The target is the molybdopterin synthase sulfur carrier subunit from an Omnitrophica bacterium.

Target sequence, which may be one domain of the protein: MMKTIRIQYFARLREDRGQSEEEWSTDCRSVKELYAQLQAAHGLSLAPASVRPAVNGAYTTWETELNDRDEVVFIPPVAGG

Starting design, an antibody Fv with each chain numbered sequentially from its first residue: VH: QVQLVQSGAELKKPGSSVKVSCKASGYTGTEYSINWVKQAPGQGLEWIGRILVEIGLVHYNQDFKDKATLTVDKSTNTAYMELSSLRSEDTAVYYCARQDETGMEDWGQGTLVTVSS VL: DIQMTQSPSTLSASVGDRVTITCKASENVNSYLSWYQQKPGKAPKLLIYGASSLQTGVPSRFSGSGSGTDFTLTISSLQPDDFATYYCGQGKRIPVTFGQGTKVEVK

Predicted complex (target, then binder):
Amino acid sequence: MMKTIRIQYFARLREDRGQSEEEWSTDCRSVKELYAQLQAAHGLSLAPASVRPAVNGAYTTWETELNDRDEVVFIPPVAGG
Amino acid sequence: QVQLVQSGAELKKPGSSVKVSCKASGYTGTEYSINWVKQAPGQGLEWIGRILVEIGLVHYNQDFKDKATLTVDKSTNTAYMELSSLRSEDTAVYYCARQDETGMEDWGQGTLVTVSS
Amino acid sequence: DIQMTQSPSTLSASVGDRVTITCKASENVNSYLSWYQQKPGKAPKLLIYGASSLQTGVPSRFSGSGSGTDFTLTISSLQPDDFATYYCGQGKRIPVTFGQGTKVEVK
């Protein structure tokens, strides 16, 4: 099922993508699959182990299922953190 | 362990605003969100929104997006909720609640906001 | 918005009783369902997350079950400390929504 996901990028991932956000149409079922698809498309430099995903403002697991219009953010290591 | 301590009760007139604070202590990171929940007298729980502390990103219940403003000060580990244009229907206890990957696991003691003429 | 409906609204019980509270979601929430306990004048306390995972420090007499739209909180043997109001809450979609509450009171 195709869905539209709003993605936000921070720190290194924002630098990798070249912009801070985008809308992404996908049939990926999980956050993990989404990240893999974005890495392949945009050359994101960080492995999933280095990143914390959050969906709609709550930290979540990589196995979390995506819903249409979800807001997904990938939070890399930040300075001081 | 983790404690969320909220600011004290407020008595407000209609049309004014109020800013409720929620200070986190005993917690060593910023990898969580702070939810805000309203409970009117004798009523159930209503979610206002939450803020991802690490990056300051806010998600609102649409019913509150013109009522509530959520912010956080990472240097003091304090989250804030400002309610604007107060009306009698805003009279309630307001809770903050910390969440990472589970439910809302730690709650503040609540702040009673009373709006009366 | 996902509506959460609890049954019953009020339940009278005695110490030692097995208590069952149900929560029905208006659409599939998978297992993104939590149970909270609230006593008068106190903040809610998380009991169960992920539909069935027991929160640290919560007595094992509490259990949760279900997935999708139908969920159950069970207290295997009610204790005096368990007279309270219980809420379910879903976290699958924003806004986060709660059931209307179930008051468990002394018979």

Nothing here has been measured at the bench: the structures and the binding effects alike are computational predictions.

Is the heavy-chain T30R + R50H variant a stronger binder than the parent, which at this step is the starting design?

Result: No, it is predicted to be a far weaker binder, and the parent stays. In the parent, R50 in CDR-H2 hydrogen-bonds to the backbone of the target's N56 and lies against G57 and A58, while T30 in CDR-H1 only grazes Y59. With both edits in place, neither new side chain has a reliable modelled position. Histidine is shorter than arginine, so it may not reach N56 in the same way, but the paired edits can't be separated.

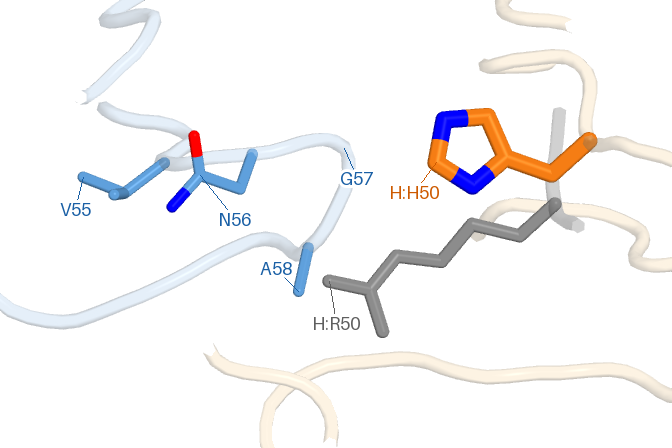
Close-up of heavy-chain R50H near the target's V55, N56, G57 and A58, with the old side chain gray, the new one orange and target residues blue. Only one of the repeated predictions is pictured each time, with dashes for its possible hydrogen bonds; some don't hold up in repeat predictions, and the text doesn't count them.

Should I expect heavy-chain L52N + E101D to boost binding?

Result: No, expect a steep decline, by prediction. The parent is unchanged. Its L52, in CDR-H2, nestles against the target's A54, G57 and Y59. Its E101, in CDR-H3, forms a salt bridge with R52 and also touches Y59 and T60. The model can't place either replacement with confidence. Asparagine is polar where leucine is greasy, which probably suits this surface poorly; aspartate keeps the charge on a shorter arm, and its share of the loss is unknown.

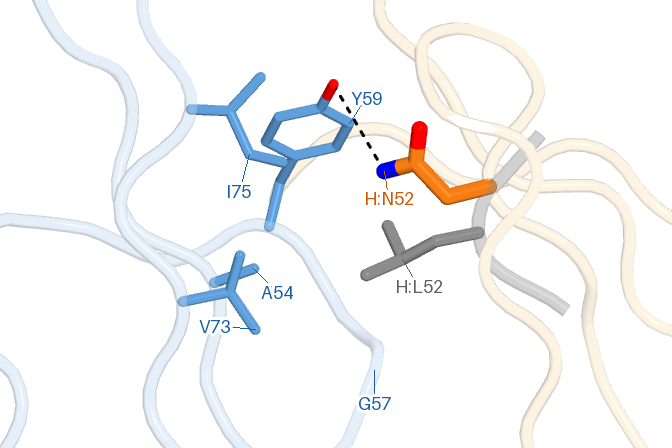
Close-up of heavy-chain L52N with the target's A54, G57, Y59, V73 and I75.

Can you please tell me, is the heavy-chain R50Y + E101S variant better, worse, or the same as the parent for binding the target?

Result: Much worse, the computation says, so neither edit is kept. Here R50's hydrogen bond to the N56 backbone and E101's salt bridge with the target's R52 are both put at risk, and the modelled interface around the new residues is unreliable. Serine has no charge, so it can't pair with R52 as glutamate does. That likely contributes, though Y50 may be just as much to blame.

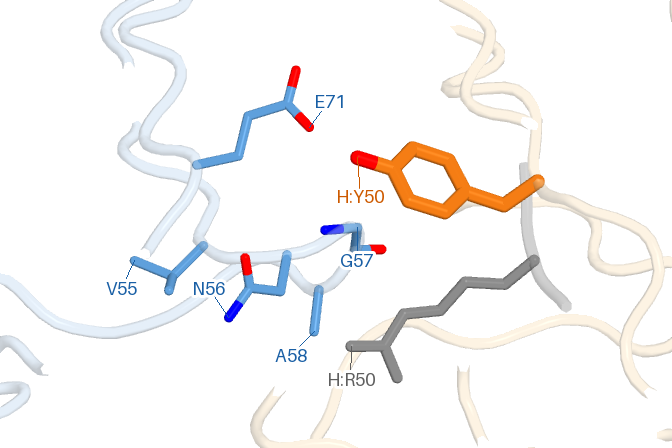
Close-up of heavy-chain R50Y with the target's V55, N56, G57, A58 and E71.

Does heavy-chain L57I hurt the binder's binding?

Result: Yes, it is predicted to hurt binding, plainly rather than drastically, and the parent keeps its leucine. L57 sits in CDR-H2 and rests on the target's Q8. Isoleucine is just as greasy and the same size, but it branches closer to the backbone. That change of shape may be what disturbs the fit; the model offers no dependable position for I57 to check it against.

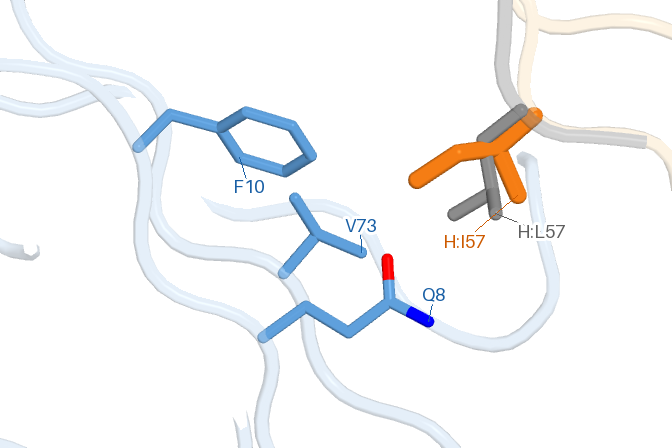
Close-up of heavy-chain L57I with the target's Q8, F10 and V73.

Is the heavy-chain Y32A + R50Q variant a stronger binder?

Result: No, it is modelled as a far weaker one, and the parent stands. Y32, in CDR-H1, makes only marginal contact with the target's Y59, whereas R50 holds the N56 backbone and covers G57 and A58. Neither replacement settles into a trustworthy position. Glutamine can still hydrogen-bond, but it is shorter than arginine and uncharged, which may be why it fails to stand in. The alanine could also be costing something.

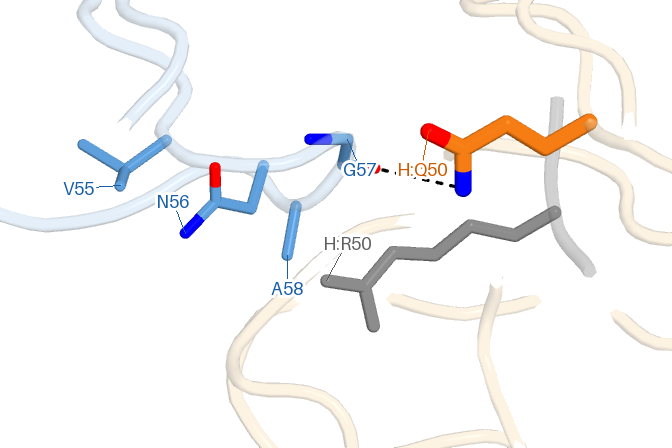
Close-up of heavy-chain R50Q with the target's V55, N56, G57 and A58.

Should I expect heavy-chain E54F to boost binding?

Result: No, expect no real change in predicted binding; the parent keeps E54. In CDR-H2, E54 leans on the target's V78, and F54 covers both I75 and V78. Elsewhere, light-chain K92 gains a hydrogen bond to N67, while heavy-chain I55 loses its contact with V73. A large aromatic ring suits this greasy edge, but the gain is perhaps offset by what I55 gives up.

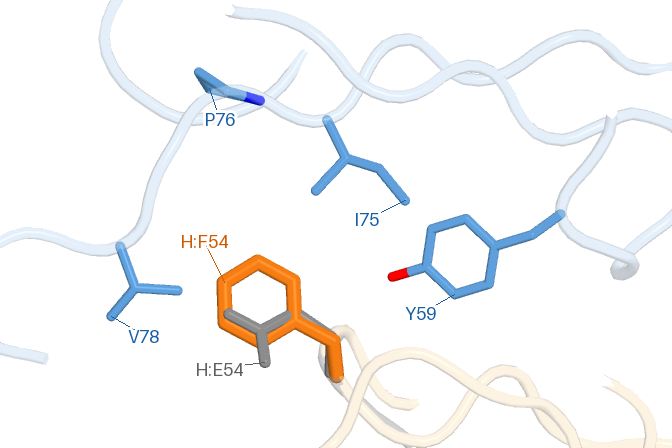
Close-up of heavy-chain E54F with the target's Y59, I75, P76 and V78.

Can you please tell me, is the heavy-chain S33A + I55D variant better, worse, or the same as the parent?

Result: Far worse, according to the prediction, so both edits are dropped. I55, in CDR-H2, fills a greasy patch formed by the target's F10, V73 and I75; S33, in CDR-H1, just brushes G57. The variant's interface can't be modelled reliably. A charged aspartate facing three hydrophobic residues is the likelier culprit, although S33A is never tested apart from it.

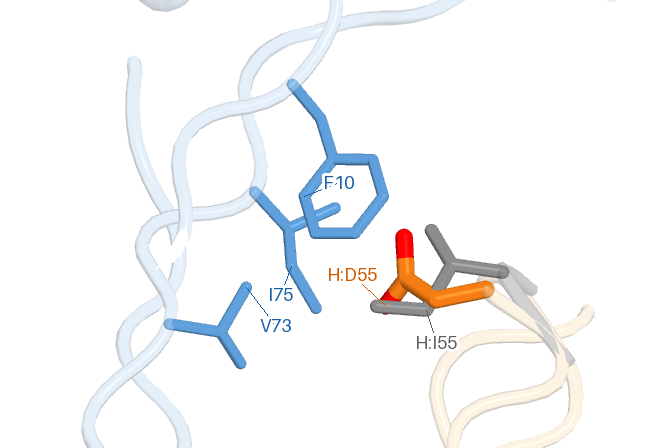
Close-up of heavy-chain I55D, laid onto the earlier design's pose, with the target's F10, V73 and I75.

Does light-chain N30Q hurt the binder's binding?

Result: No, it is predicted to help, and N30Q is carried forward into a new parent. In CDR-L1, N30 hardly meets the target's E65, while Q30 hydrogen-bonds to it. Heavy-chain H59 also gains packing against E71. Glutamine carries the same amide as asparagine on a longer chain, and the extra reach probably explains the new bond.

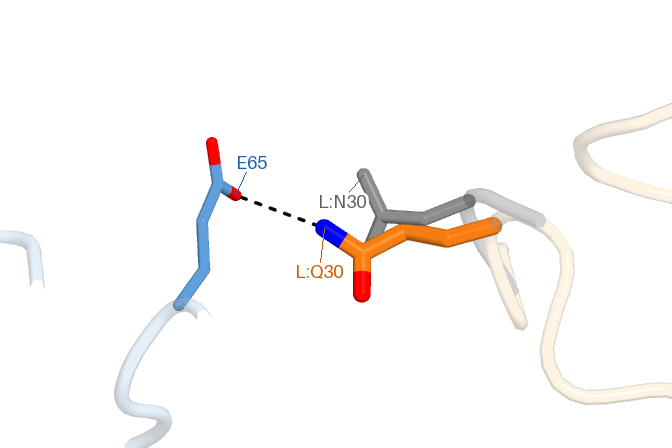
Close-up of light-chain N30Q with the target's E65.

Is the heavy-chain L57I + light-chain Y32F variant a stronger binder than this new parent?

Result: No, it is expected to bind about as well, and the parent is kept. I57 shifts from the target's Q8 to F10, and light-chain F32, in CDR-L1, now packs against T64. Light-chain Q30 and K92 gain contacts with E65, but heavy-chain I55 lets go of V73 and H59 of E71. Gains and losses may simply cancel. L57I fares worse alone on the starting design, but the background differs here too, so Y32F can't be credited with a rescue.

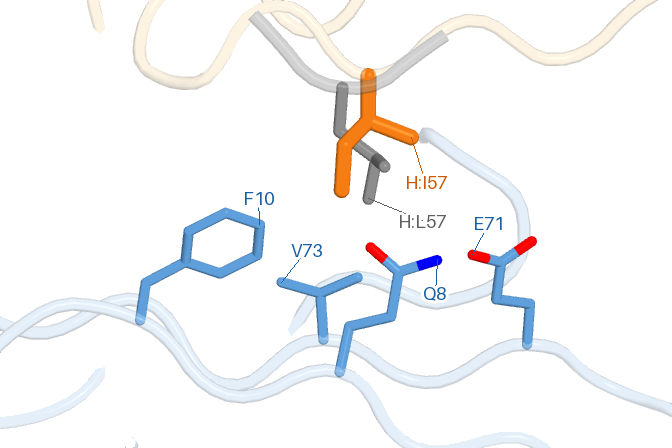
Close-up of heavy-chain L57I with the target's Q8, F10, E71 and V73.

Should I expect heavy-chain T30Y to boost binding?

Result: No, expect no change, on the model's evidence. The parent keeps T30. Threonine at this CDR-H1 position only skims the target's Y59, and the much larger tyrosine does no more. Added size seems to buy nothing when the side chain finds no new partner.

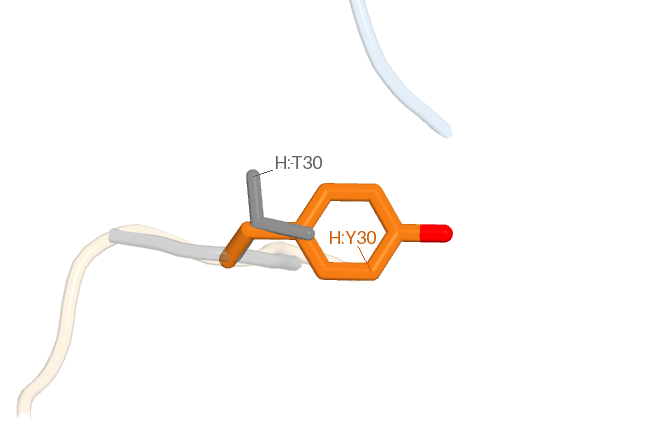
Close-up of heavy-chain T30Y, with no target residue close enough to be drawn.

Can you please tell me, is the light-chain I94T variant better, worse, or the same as the parent?

Result: Worse, by prediction, so I94 stays. In CDR-L3, I94 packs against the target's N56, and T94 is left with only a fleeting touch. Threonine is smaller and more polar than isoleucine, so it probably covers N56 less well.

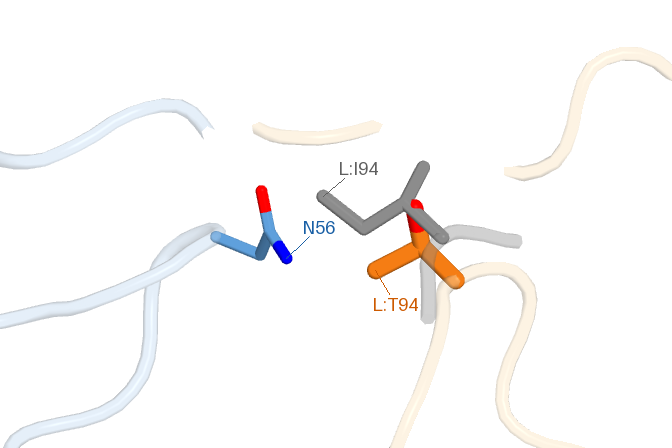
Close-up of light-chain I94T with the target's N56.

Does light-chain K92V hurt the binder's binding?

Result: No, it is predicted to help, and K92V joins N30Q in the parent. K92, in CDR-L3, makes only light contact with the target's N56 and N67. With valine there, the backbone of residue 92 hydrogen-bonds to N56, and neighboring R93 packs on N67. The hydrogen bond from Q30 to E65 disappears, yet the balance is still favorable. A compact, uncharged side chain may let the loop sit closer.

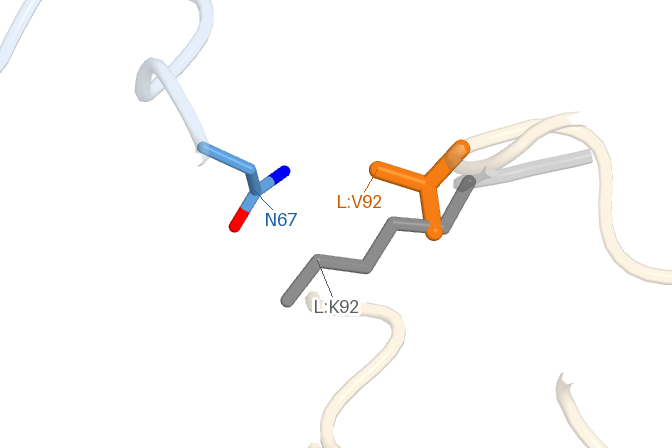
Close-up of light-chain K92V with the target's N67.

Is the heavy-chain Y32W variant a stronger binder?

Result: No, it is modelled as a weaker binder, and the parent keeps Y32. Both the tyrosine and the tryptophan make only slight contact with the target's Y59, and nothing else in the interface is seen to shift. The contacts don't explain this result.

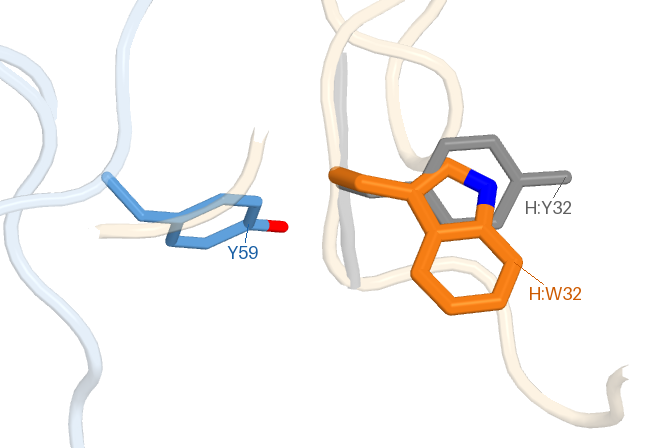
Close-up of heavy-chain Y32W with the target's Y59.

Should I expect light-chain Y32S + Q55H to boost binding?

Result: Yes, a boost is likely, according to the prediction, and both edits enter the parent alongside N30Q and K92V. This is a surprise from the contacts: Y32 hydrogen-bonds to and packs on the target's T64, and S32 gives that up. Position 55, in CDR-L2, has no lasting target contact before or after. The contacts therefore don't account for the gain, and the two edits can't be told apart.

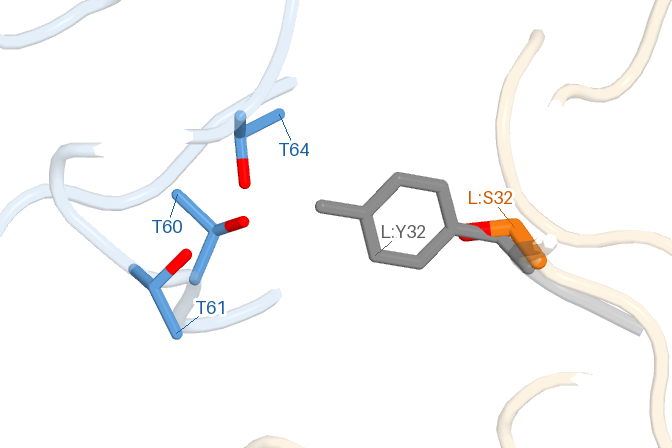
Close-up of light-chain Y32S with the target's T60, T61 and T64.

Can you please tell me, is the heavy-chain I55V variant better, worse, or the same as the parent?

Result: The same, as far as the model can tell, and the parent keeps I55. Valine holds on to the target's F10 and I75 but loses V73. It is slightly smaller than isoleucine yet equally greasy, which may be why the patch tolerates it.

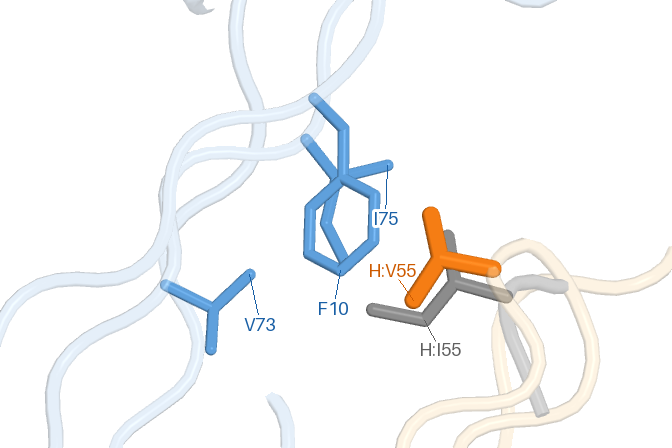
Close-up of heavy-chain I55V with the target's F10, V73 and I75.

Does heavy-chain V53I + L57K hurt the binder's binding?

Result: Yes, it is predicted to hurt binding, and neither edit is kept. L57 packs on the target's Q8 and V73 in this parent; K57 hydrogen-bonds to Q8 instead, and nearby I55 loses I75. Swapping a greasy side chain for a charged one probably costs more beside V73 than the new bond returns. V53, also in CDR-H2, has no steady target contact in either form.

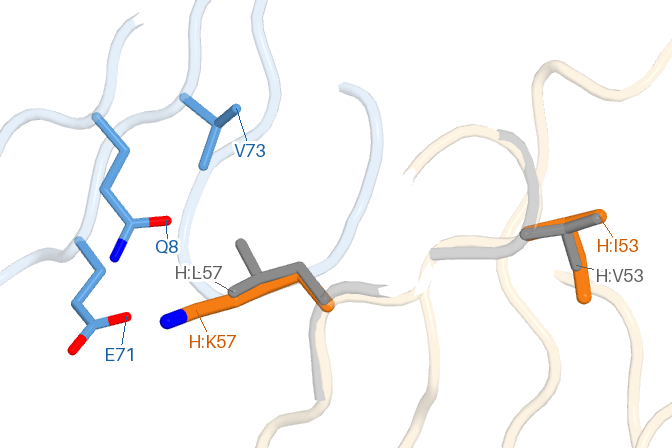
Close-up of heavy-chain L57K and V53I with the target's Q8, E71 and V73.

Is the heavy-chain Y32R + D100G variant a stronger binder?

Result: No, it is expected to be far weaker, and the parent stays. R32 touches the target's Y59 as lightly as Y32 does, and G100, in CDR-H3, loses D100's faint contact there. The larger change lies next door: E101 no longer forms its salt bridge with R52. E54 gains a hydrogen bond to Y59 and Q99 packs on A58, but R50 and I55 each lose a contact. The broken charge pair is a plausible main cost, whichever edit triggers it.

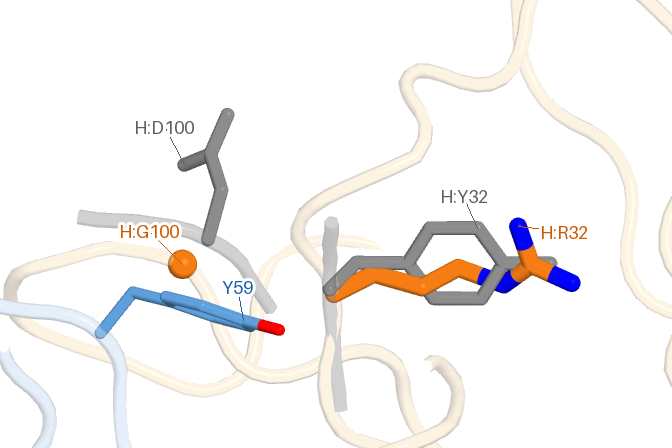
Close-up of heavy-chain Y32R and D100G with the target's Y59.

Should I expect heavy-chain E31D + L52F to boost binding?

Result: No, expect a steep decline, by prediction, and the parent is retained. E31, in CDR-H1, forms a salt bridge with the target's R52 and packs on Y59; L52 lies against A54, G57 and Y59. Neither new residue is placed reliably. Phenylalanine is bulkier than leucine and may not fit the space, while aspartate's shorter reach could also matter.

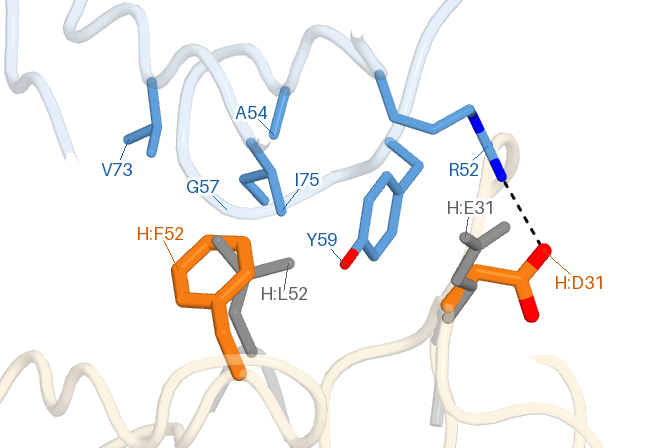
Close-up of heavy-chain L52F and E31D with the target's R52, A54, G57, Y59, V73 and I75.

The overall best is therefore the last parent, with light-chain N30Q + Y32S + Q55H + K92V, predicted to bind far better than the starting design.

Final design: VH: QVQLVQSGAELKKPGSSVKVSCKASGYTGTEYSINWVKQAPGQGLEWIGRILVEIGLVHYNQDFKDKATLTVDKSTNTAYMELSSLRSEDTAVYYCARQDETGMEDWGQGTLVTVSS VL: DIQMTQSPSTLSASVGDRVTITCKASENVQSSLSWYQQKPGKAPKLLIYGASSLHTGVPSRFSGSGSGTDFTLTISSLQPDDFATYYCGQGVRIPVTFGQGTKVEVK

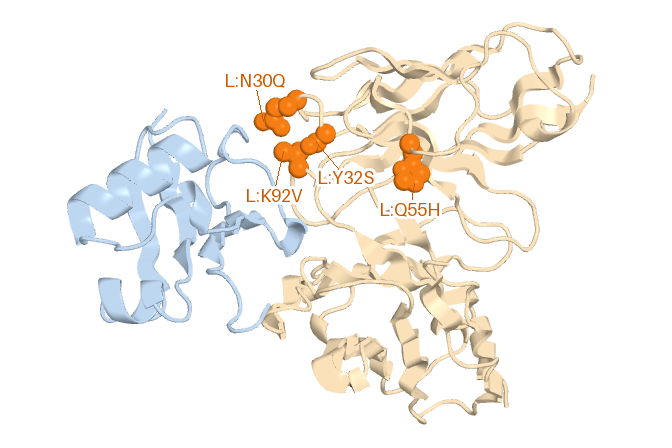
The whole final complex, with the target pale blue, the binder pale orange, and the side chains that differ from the start shown as orange spheres.

What does this target want from a binder? The predictions favor a heavy chain that carries most of the interface. Acids at 31 and 101 face the target's R52, and glutamate is the safer choice at both, though every change there comes with a partner. Position 50 favors a long, charged arginine to hold the N56 backbone: histidine, tyrosine and glutamine all accompany large losses, again in pairs. Position 52 favors leucine, with both a polar and a bulkier replacement sitting in failed pairs.

Position 55 wants a greasy side chain against F10, V73 and I75; valine will do, but an acid there is a poor bet. Leucine remains the best-supported choice at 57, and 54 accepts either glutamate or phenylalanine. Heavy-chain Y32 is worth keeping, even though its contacts don't show why.

On the light chain, the predictions favor glutamine at 30, valine at 92 and a greasy isoleucine at 94 over N56. S32 and H55 help as a pair, for reasons still unclear. Above all, avoid putting polar or charged groups against the greasy patch, or disturbing the acids that face R52.